Side-chain edits in an antibody Fv designed against a Streptomyces nucleic acid-binding protein

The target, a nucleic acid-binding protein from Streptomyces: MATTYDFPSDLLAGQEELHQVRAELSALLKRLPWSVEPLDGFSDENGWRKVERPASPGWSADEQAEVEKLRRRERELAVFVSTHRYWSEITGPDQVTARSELKRAHEDPARKTPPGNT

The starting Fv: VH: QVHLVQSGSELKKPGASVKVSCKASGYDFDAYIVKWVRQAPGQGLEWMGWIFELLDKPAYAQGFTGRFVFSLDTSVDTAFLEISSLKTEDTGIYYCATGFPDYAGQGYFFSGDTEVWGRGTLVTVSS VL: QSVLTQPPSASGTPGQSVNISCSGSSSNIRYSHFYWYQQLPGTAPKLLIYRNNKRASGVPDRFSGSKSDTSASLAISGLRSEDEADYYCATVDLRTLTMLFGGGTKLTVL

Heavy- and light-chain residues carry the prefixes H: and L:, and unprefixed residues belong to the target. Numbering is sequential along each chain. All structures and outcomes were computed predictions, and none was tested at the bench.

The site combined basic and hydrophobic patches. In the starting model, heavy-chain aspartates paired with Arg22, Lys30 and Lys103 on the target's helices, while CDR-H2 and CDR-H3 gathered around Leu29. CDR-L3 lay against loop residues Trp34 and Leu39 and strand residues Phe42 and Arg53. Each mutant was made from, and compared with, the best design so far, called the incumbent.

1. H:L55Y replaced a CDR-H2 leucine that rested against target Leu29. Introducing it into the binder sharply decreased predicted affinity. The mutant could not be placed reliably on the target, so its contacts were unknown. The larger, more rigid tyrosine may not have fitted beside Leu29.

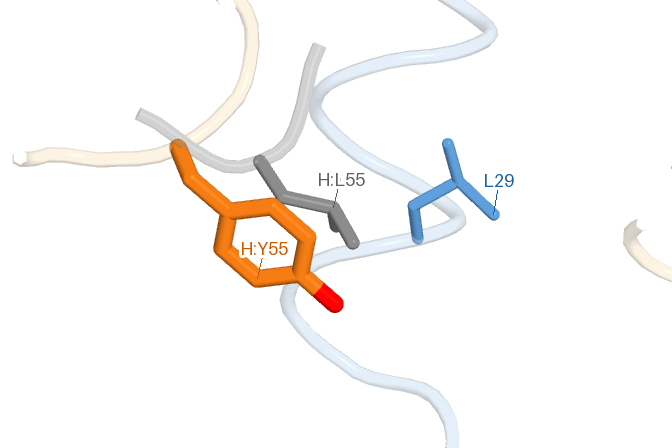
H:L55Y near target Leu29, with the old side chain in gray, the new one in orange and the target in blue. Here and below, any dashes link polar atoms that lie close in one sampled model; the text counts only contacts that most of the models share.

2. H:L54I altered the neighbouring leucine, which contacted Leu25, Ser26 and Leu29 and made a backbone hydrogen bond to Ser26. The predicted change in binding was a decrease, and no dependable pose emerged. Isoleucine matches leucine in size but branches at the beta carbon, suggesting that shape mattered here.

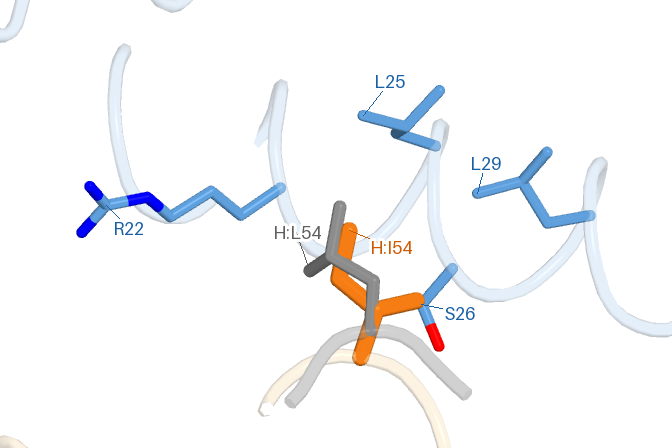
H:L54I with target Arg22, Leu25, Ser26 and Leu29.

3. H:L54Q put a polar amide in place of the same leucine, beside Leu25, Ser26 and Leu29. This mutant's predicted affinity was roughly maintained, and the incumbent stayed. H:Gln54 kept the Ser26 contacts and hydrogen-bonded to Glu74, perhaps offsetting lost packing against the target leucines and between H:Ala31 and Glu74.

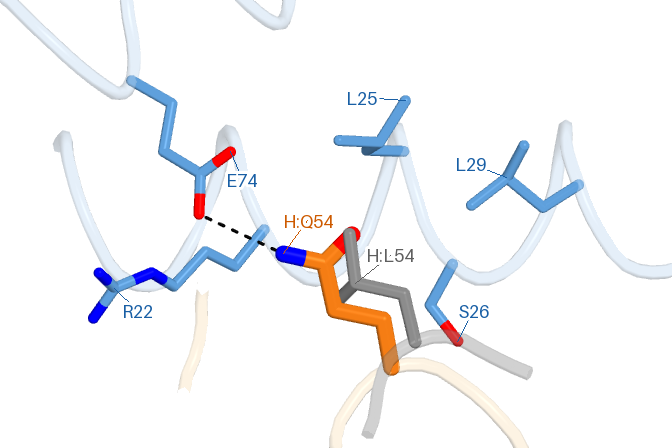
H:L54Q with target Leu25, Ser26, Leu29 and Glu74.

4. H:G105K added a long, basic side chain at a CDR-H3 glycine that only grazed Val36 and Glu37. In this mutant, the binder's modelled hold was essentially unchanged. The lysine lay against Glu37 without forming a salt bridge, while H:Ala31 left Glu74 and H:Leu55 left Leu29, possibly cancelling any gain.

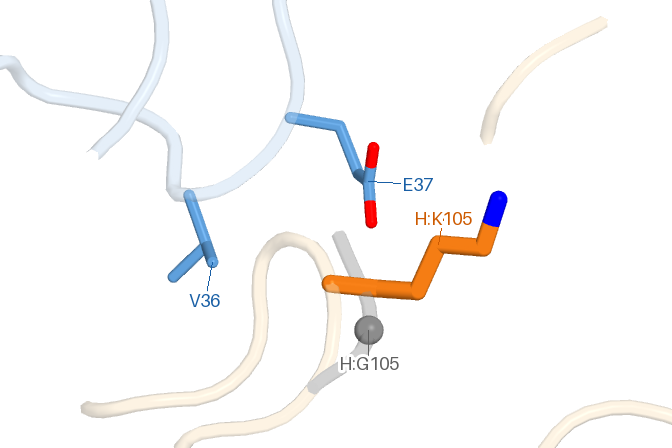
H:G105K beside target Val36 and Glu37.

5. H:A31K placed a positive charge in CDR-H1, where alanine touched the acidic Glu74. Introducing it decreased predicted affinity and left the binding geometry uncertain. Although the charges were complementary, lysine was probably too long for the space.

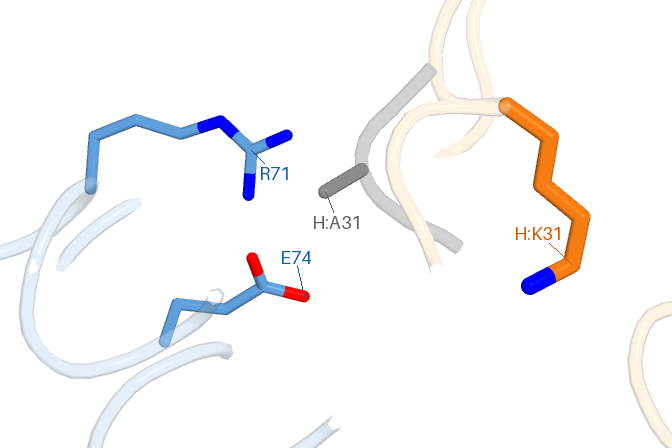
H:A31K laid onto the incumbent's pose, with target Arg71 and Glu74.

6. H:A31S added just a hydroxyl to that alanine facing Glu74. The computed change in binding was negligible, and the edit was not kept. Serine hydrogen-bonded to Glu74, and elsewhere L:Arg95 gained a salt bridge with Asp44. A small polar group seemed to fit, though its bond may only have repaid the cost of shedding water.

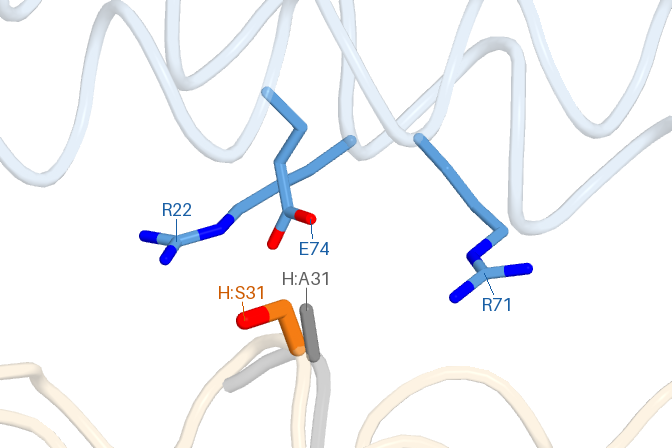
H:A31S with target Arg22, Arg71 and Glu74.

7. H:L54V shortened the leucine lying across Leu25, Ser26 and Leu29. The mutant's predicted affinity decreased, and its contacts could not be assigned with confidence. Valine and isoleucine are both beta-branched, unlike leucine and the tolerated glutamine, so bulk near the backbone was the likely problem.

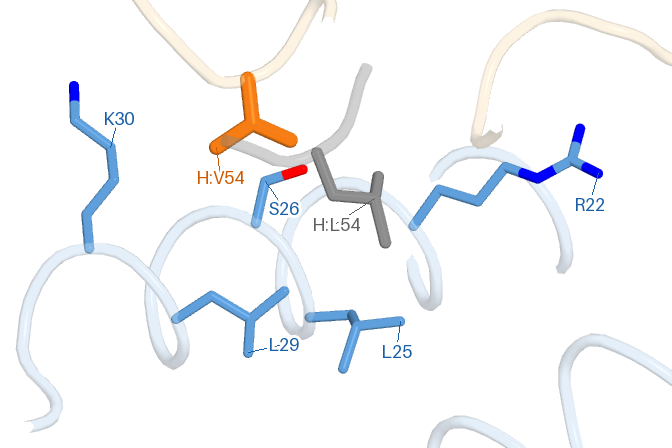
H:L54V with target Leu25, Ser26, Leu29 and Lys30.

8. H:T114R changed a CDR-H3 threonine that had no consistent contact with the target. The binder's predicted hold remained about the same. The arginine sat near the like-charged Arg75, and H:Leu55 lost Leu29, but L:Tyr31 reached Leu39 and L:Arg95 paired with Asp44. These effects may have balanced.

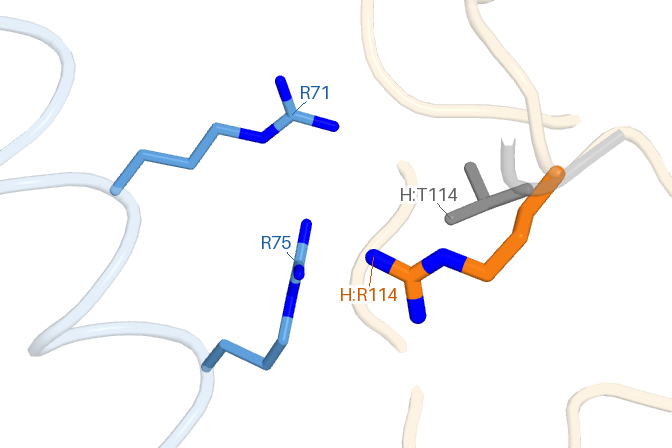
H:T114R near target Arg71 and Arg75.

9. H:A31E put an acid in place of the alanine touching Glu74. Introducing it lowered predicted affinity, and no trustworthy pose was obtained. Repulsion from Glu74 could have contributed, but since lysine also did poorly and serine was tolerated, size was the simpler explanation.

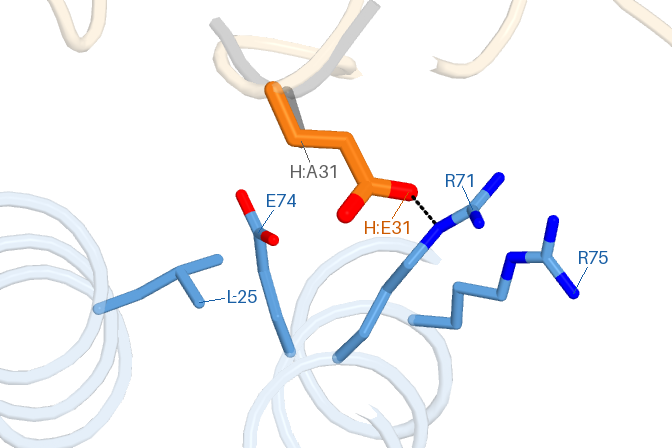
H:A31E with target Leu25, Arg71, Glu74 and Arg75.

10. H:D28A removed a CDR-H1 carboxylate that formed a salt bridge with Arg22 but also lay near the like-charged Glu74. The predicted effect on binding was a decrease, with the complex too uncertain to read. The salt bridge was presumably worth more than any relief from repulsion.

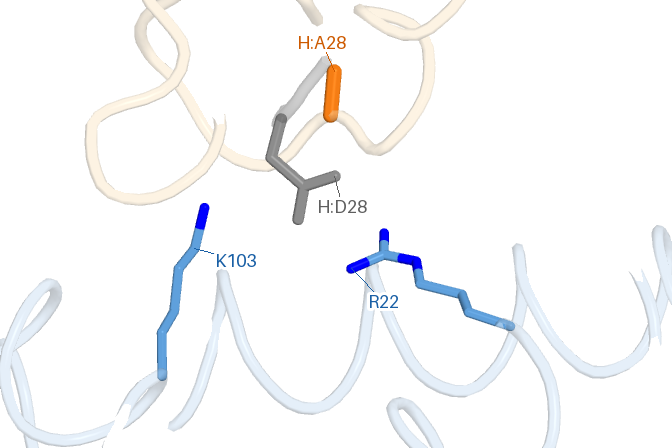
H:D28A laid onto the incumbent's pose, with target Arg22 and Lys103.

11. H:F100E exchanged a CDR-H3 phenylalanine, which leaned on Arg71, for glutamate. The mutant's predicted affinity increased, and it became the incumbent. H:Glu100 still lay against Arg71 and now formed salt bridges with both Arg71 and Arg75. Elsewhere, H:Leu54 gained contact with Arg22 and H:Leu55 lost Leu29. Arginines one helical turn apart make a positive patch, which probably suited a carboxylate better than an aromatic ring.

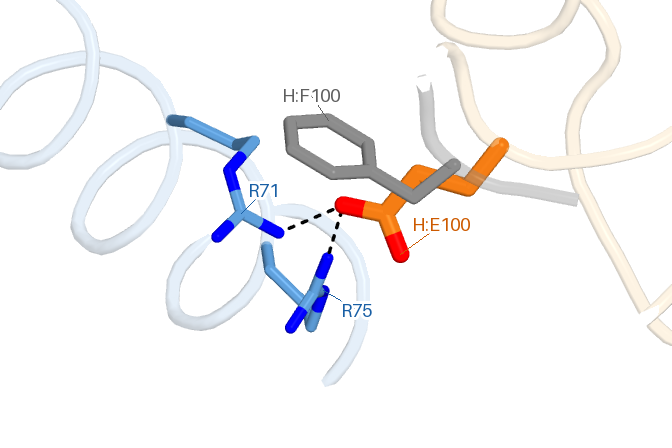
H:F100E with target Arg71 and Arg75.

12. L:L94R replaced a CDR-L3 leucine that, in the new incumbent, touched Trp34 and Leu39 and made a backbone hydrogen bond to Arg53. In this mutant, the modelled hold was about the same. Arginine kept the Leu39 and Arg53 contacts and hydrogen-bonded to the backbone of Asp40, while H:Leu55 regained Leu29. Giving up Trp34 apparently made it an even trade.

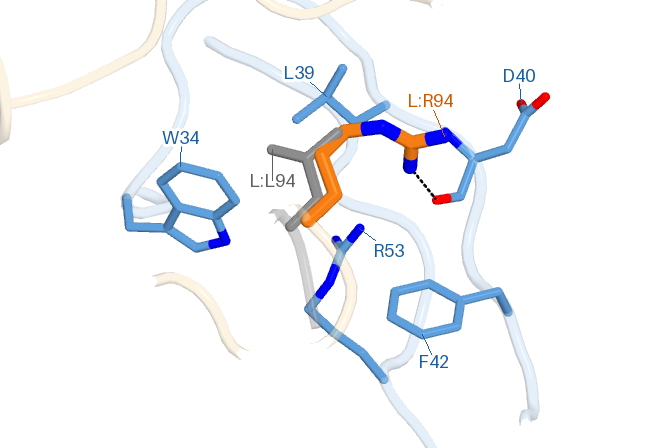
L:L94R with target Trp34, Leu39, Asp40 and Arg53.

13. H:Q106F changed a CDR-H3 glutamine that by then only brushed the target loop from Trp34 to Leu39. Introducing it left predicted affinity essentially unchanged. The ring settled against Glu37 and H:Leu55 regained Leu29, but H:Tyr108 lost Trp59 and L:Leu94 lost Trp34. Packing seemed to have been redistributed without net benefit.

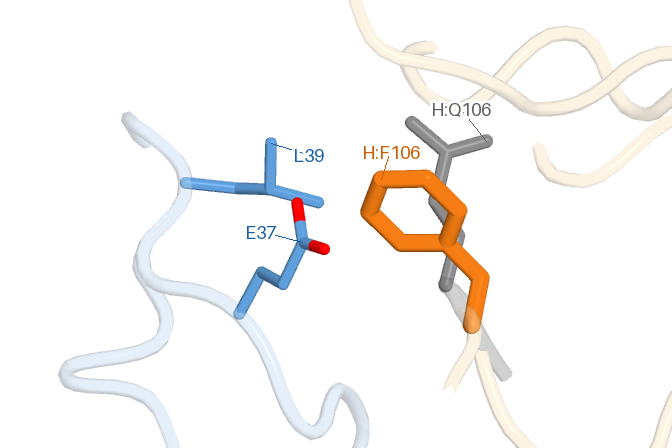
H:Q106F beside target Glu37 and Leu39.

14. H:G107F placed the same ring one position along, at a glycine in marginal contact with Trp34. The predicted change in binding was an increase, and the edit joined H:F100E in the incumbent. H:Phe107 nestled against Trp34, Ser35 and Leu39, although L:Leu94 lost Trp34. H:Gln106 gained contact with Glu37 and a backbone-to-backbone hydrogen bond with Val36. The ring probably covered hydrophobic surface that glycine could not reach, and may also have steadied CDR-H3.

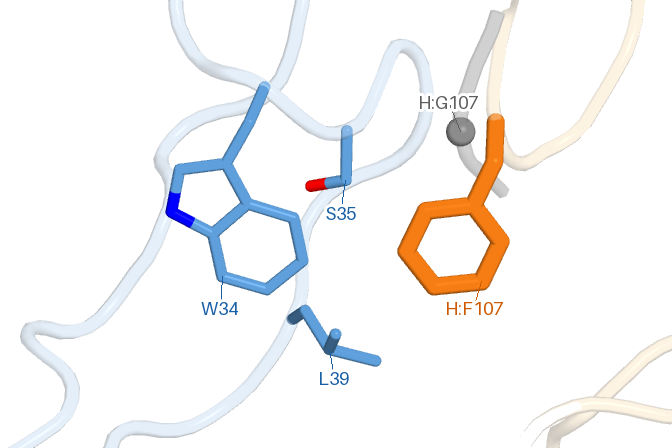
H:G107F with target Trp34, Ser35 and Leu39.

15. H:Y32E replaced a CDR-H1 tyrosine that rested on Arg75. This mutant's predicted affinity increased, making it the incumbent. H:Glu32 made no persistent contact with the target, so the contacts did not explain the gain. Longer-range attraction to the basic patch was one possibility.

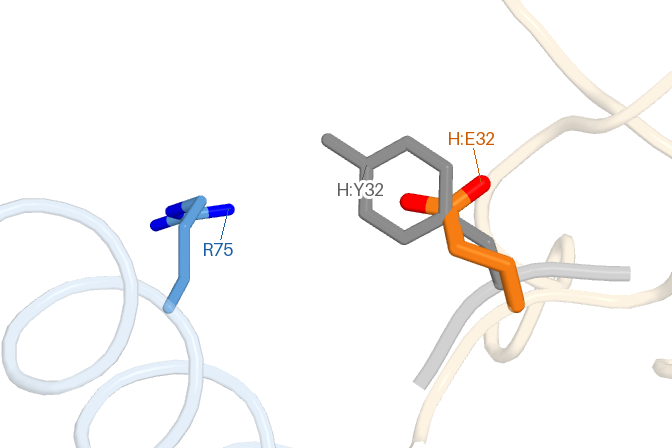
H:Y32E with target Arg75.

16. H:L54I was tried again in this incumbent, where the leucine still met Leu25, Ser26 and Leu29. The binder's predicted hold was much weaker. Isoleucine kept Leu25 and Ser26, including the backbone hydrogen bond, but lost Leu29. H:Phe52 also came away from Leu29, H:Ala31 from Glu74, and H:Asp28 no longer packed against Lys103. Beta-branching may have disturbed the seating of both CDR-H2 and CDR-H1.

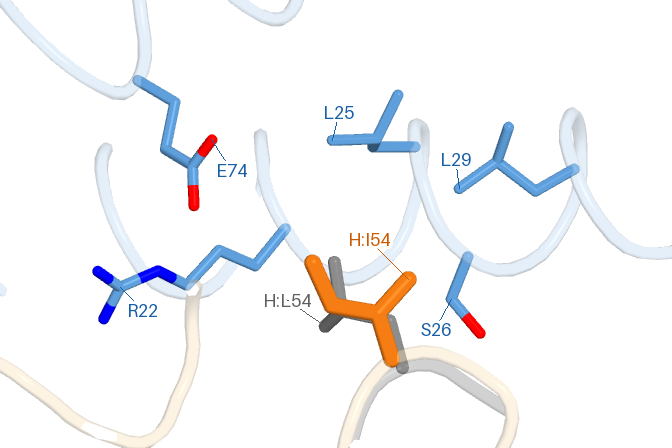
H:L54I with target Arg22, Leu25, Ser26, Leu29 and Glu74.

The best design overall was mutant 15, carrying H:F100E/H:G107F/H:Y32E, and it was predicted to bind far better than the starting Fv.

Its sequence: VH: QVHLVQSGSELKKPGASVKVSCKASGYDFDAEIVKWVRQAPGQGLEWMGWIFELLDKPAYAQGFTGRFVFSLDTSVDTAFLEISSLKTEDTGIYYCATGEPDYAGQFYFFSGDTEVWGRGTLVTVSS VL: QSVLTQPPSASGTPGQSVNISCSGSSSNIRYSHFYWYQQLPGTAPKLLIYRNNKRASGVPDRFSGSKSDTSASLAISGLRSEDEADYYCATVDLRTLTMLFGGGTKLTVL

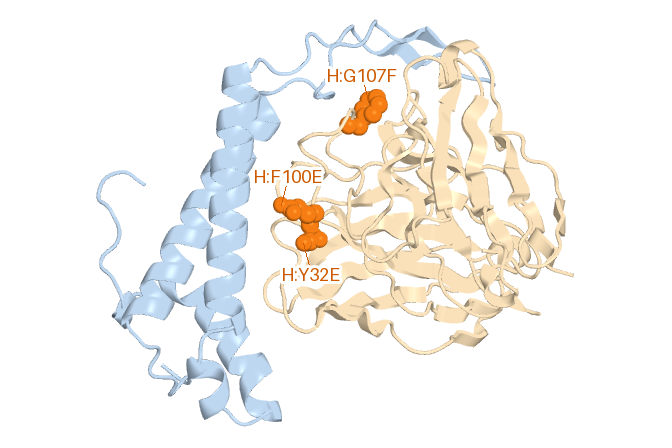
The whole final complex, with the target in pale blue, the binder in pale orange and side chains that differ from the start as orange spheres.

The predictions favored acidic side chains opposite the target's basic helices. In the confidently modelled final interface, H:Asp28 and H:Asp30 paired with Arg22 and Lys103, H:Asp56 with Lys30, framework H:Asp77 with Lys103, and H:Glu100 with Arg71, though no longer Arg75. Glutamate was also preferred to tyrosine at H:32, without a steady partner.

They also favored large hydrophobic side chains over the nonpolar patches. H:Phe52, H:Leu54, H:Tyr103 and H:Tyr108 surrounded Leu29, while H:Phe107, L:Leu94 and L:Leu97 covered Trp34, with L:Arg95 bridging to Asp44 nearby. Several of these positions were never edited, so their roles rested on modelled contacts alone.

The changes to avoid, by these predictions, were beta-branching at H:54, tyrosine at H:55, loss of the acid at H:28, and long charged side chains at H:31, where alanine or serine fitted. The edits at H:105, H:106, H:114 and L:94 were tolerated but brought no clear gain, so a new contact alone was not enough to raise predicted affinity.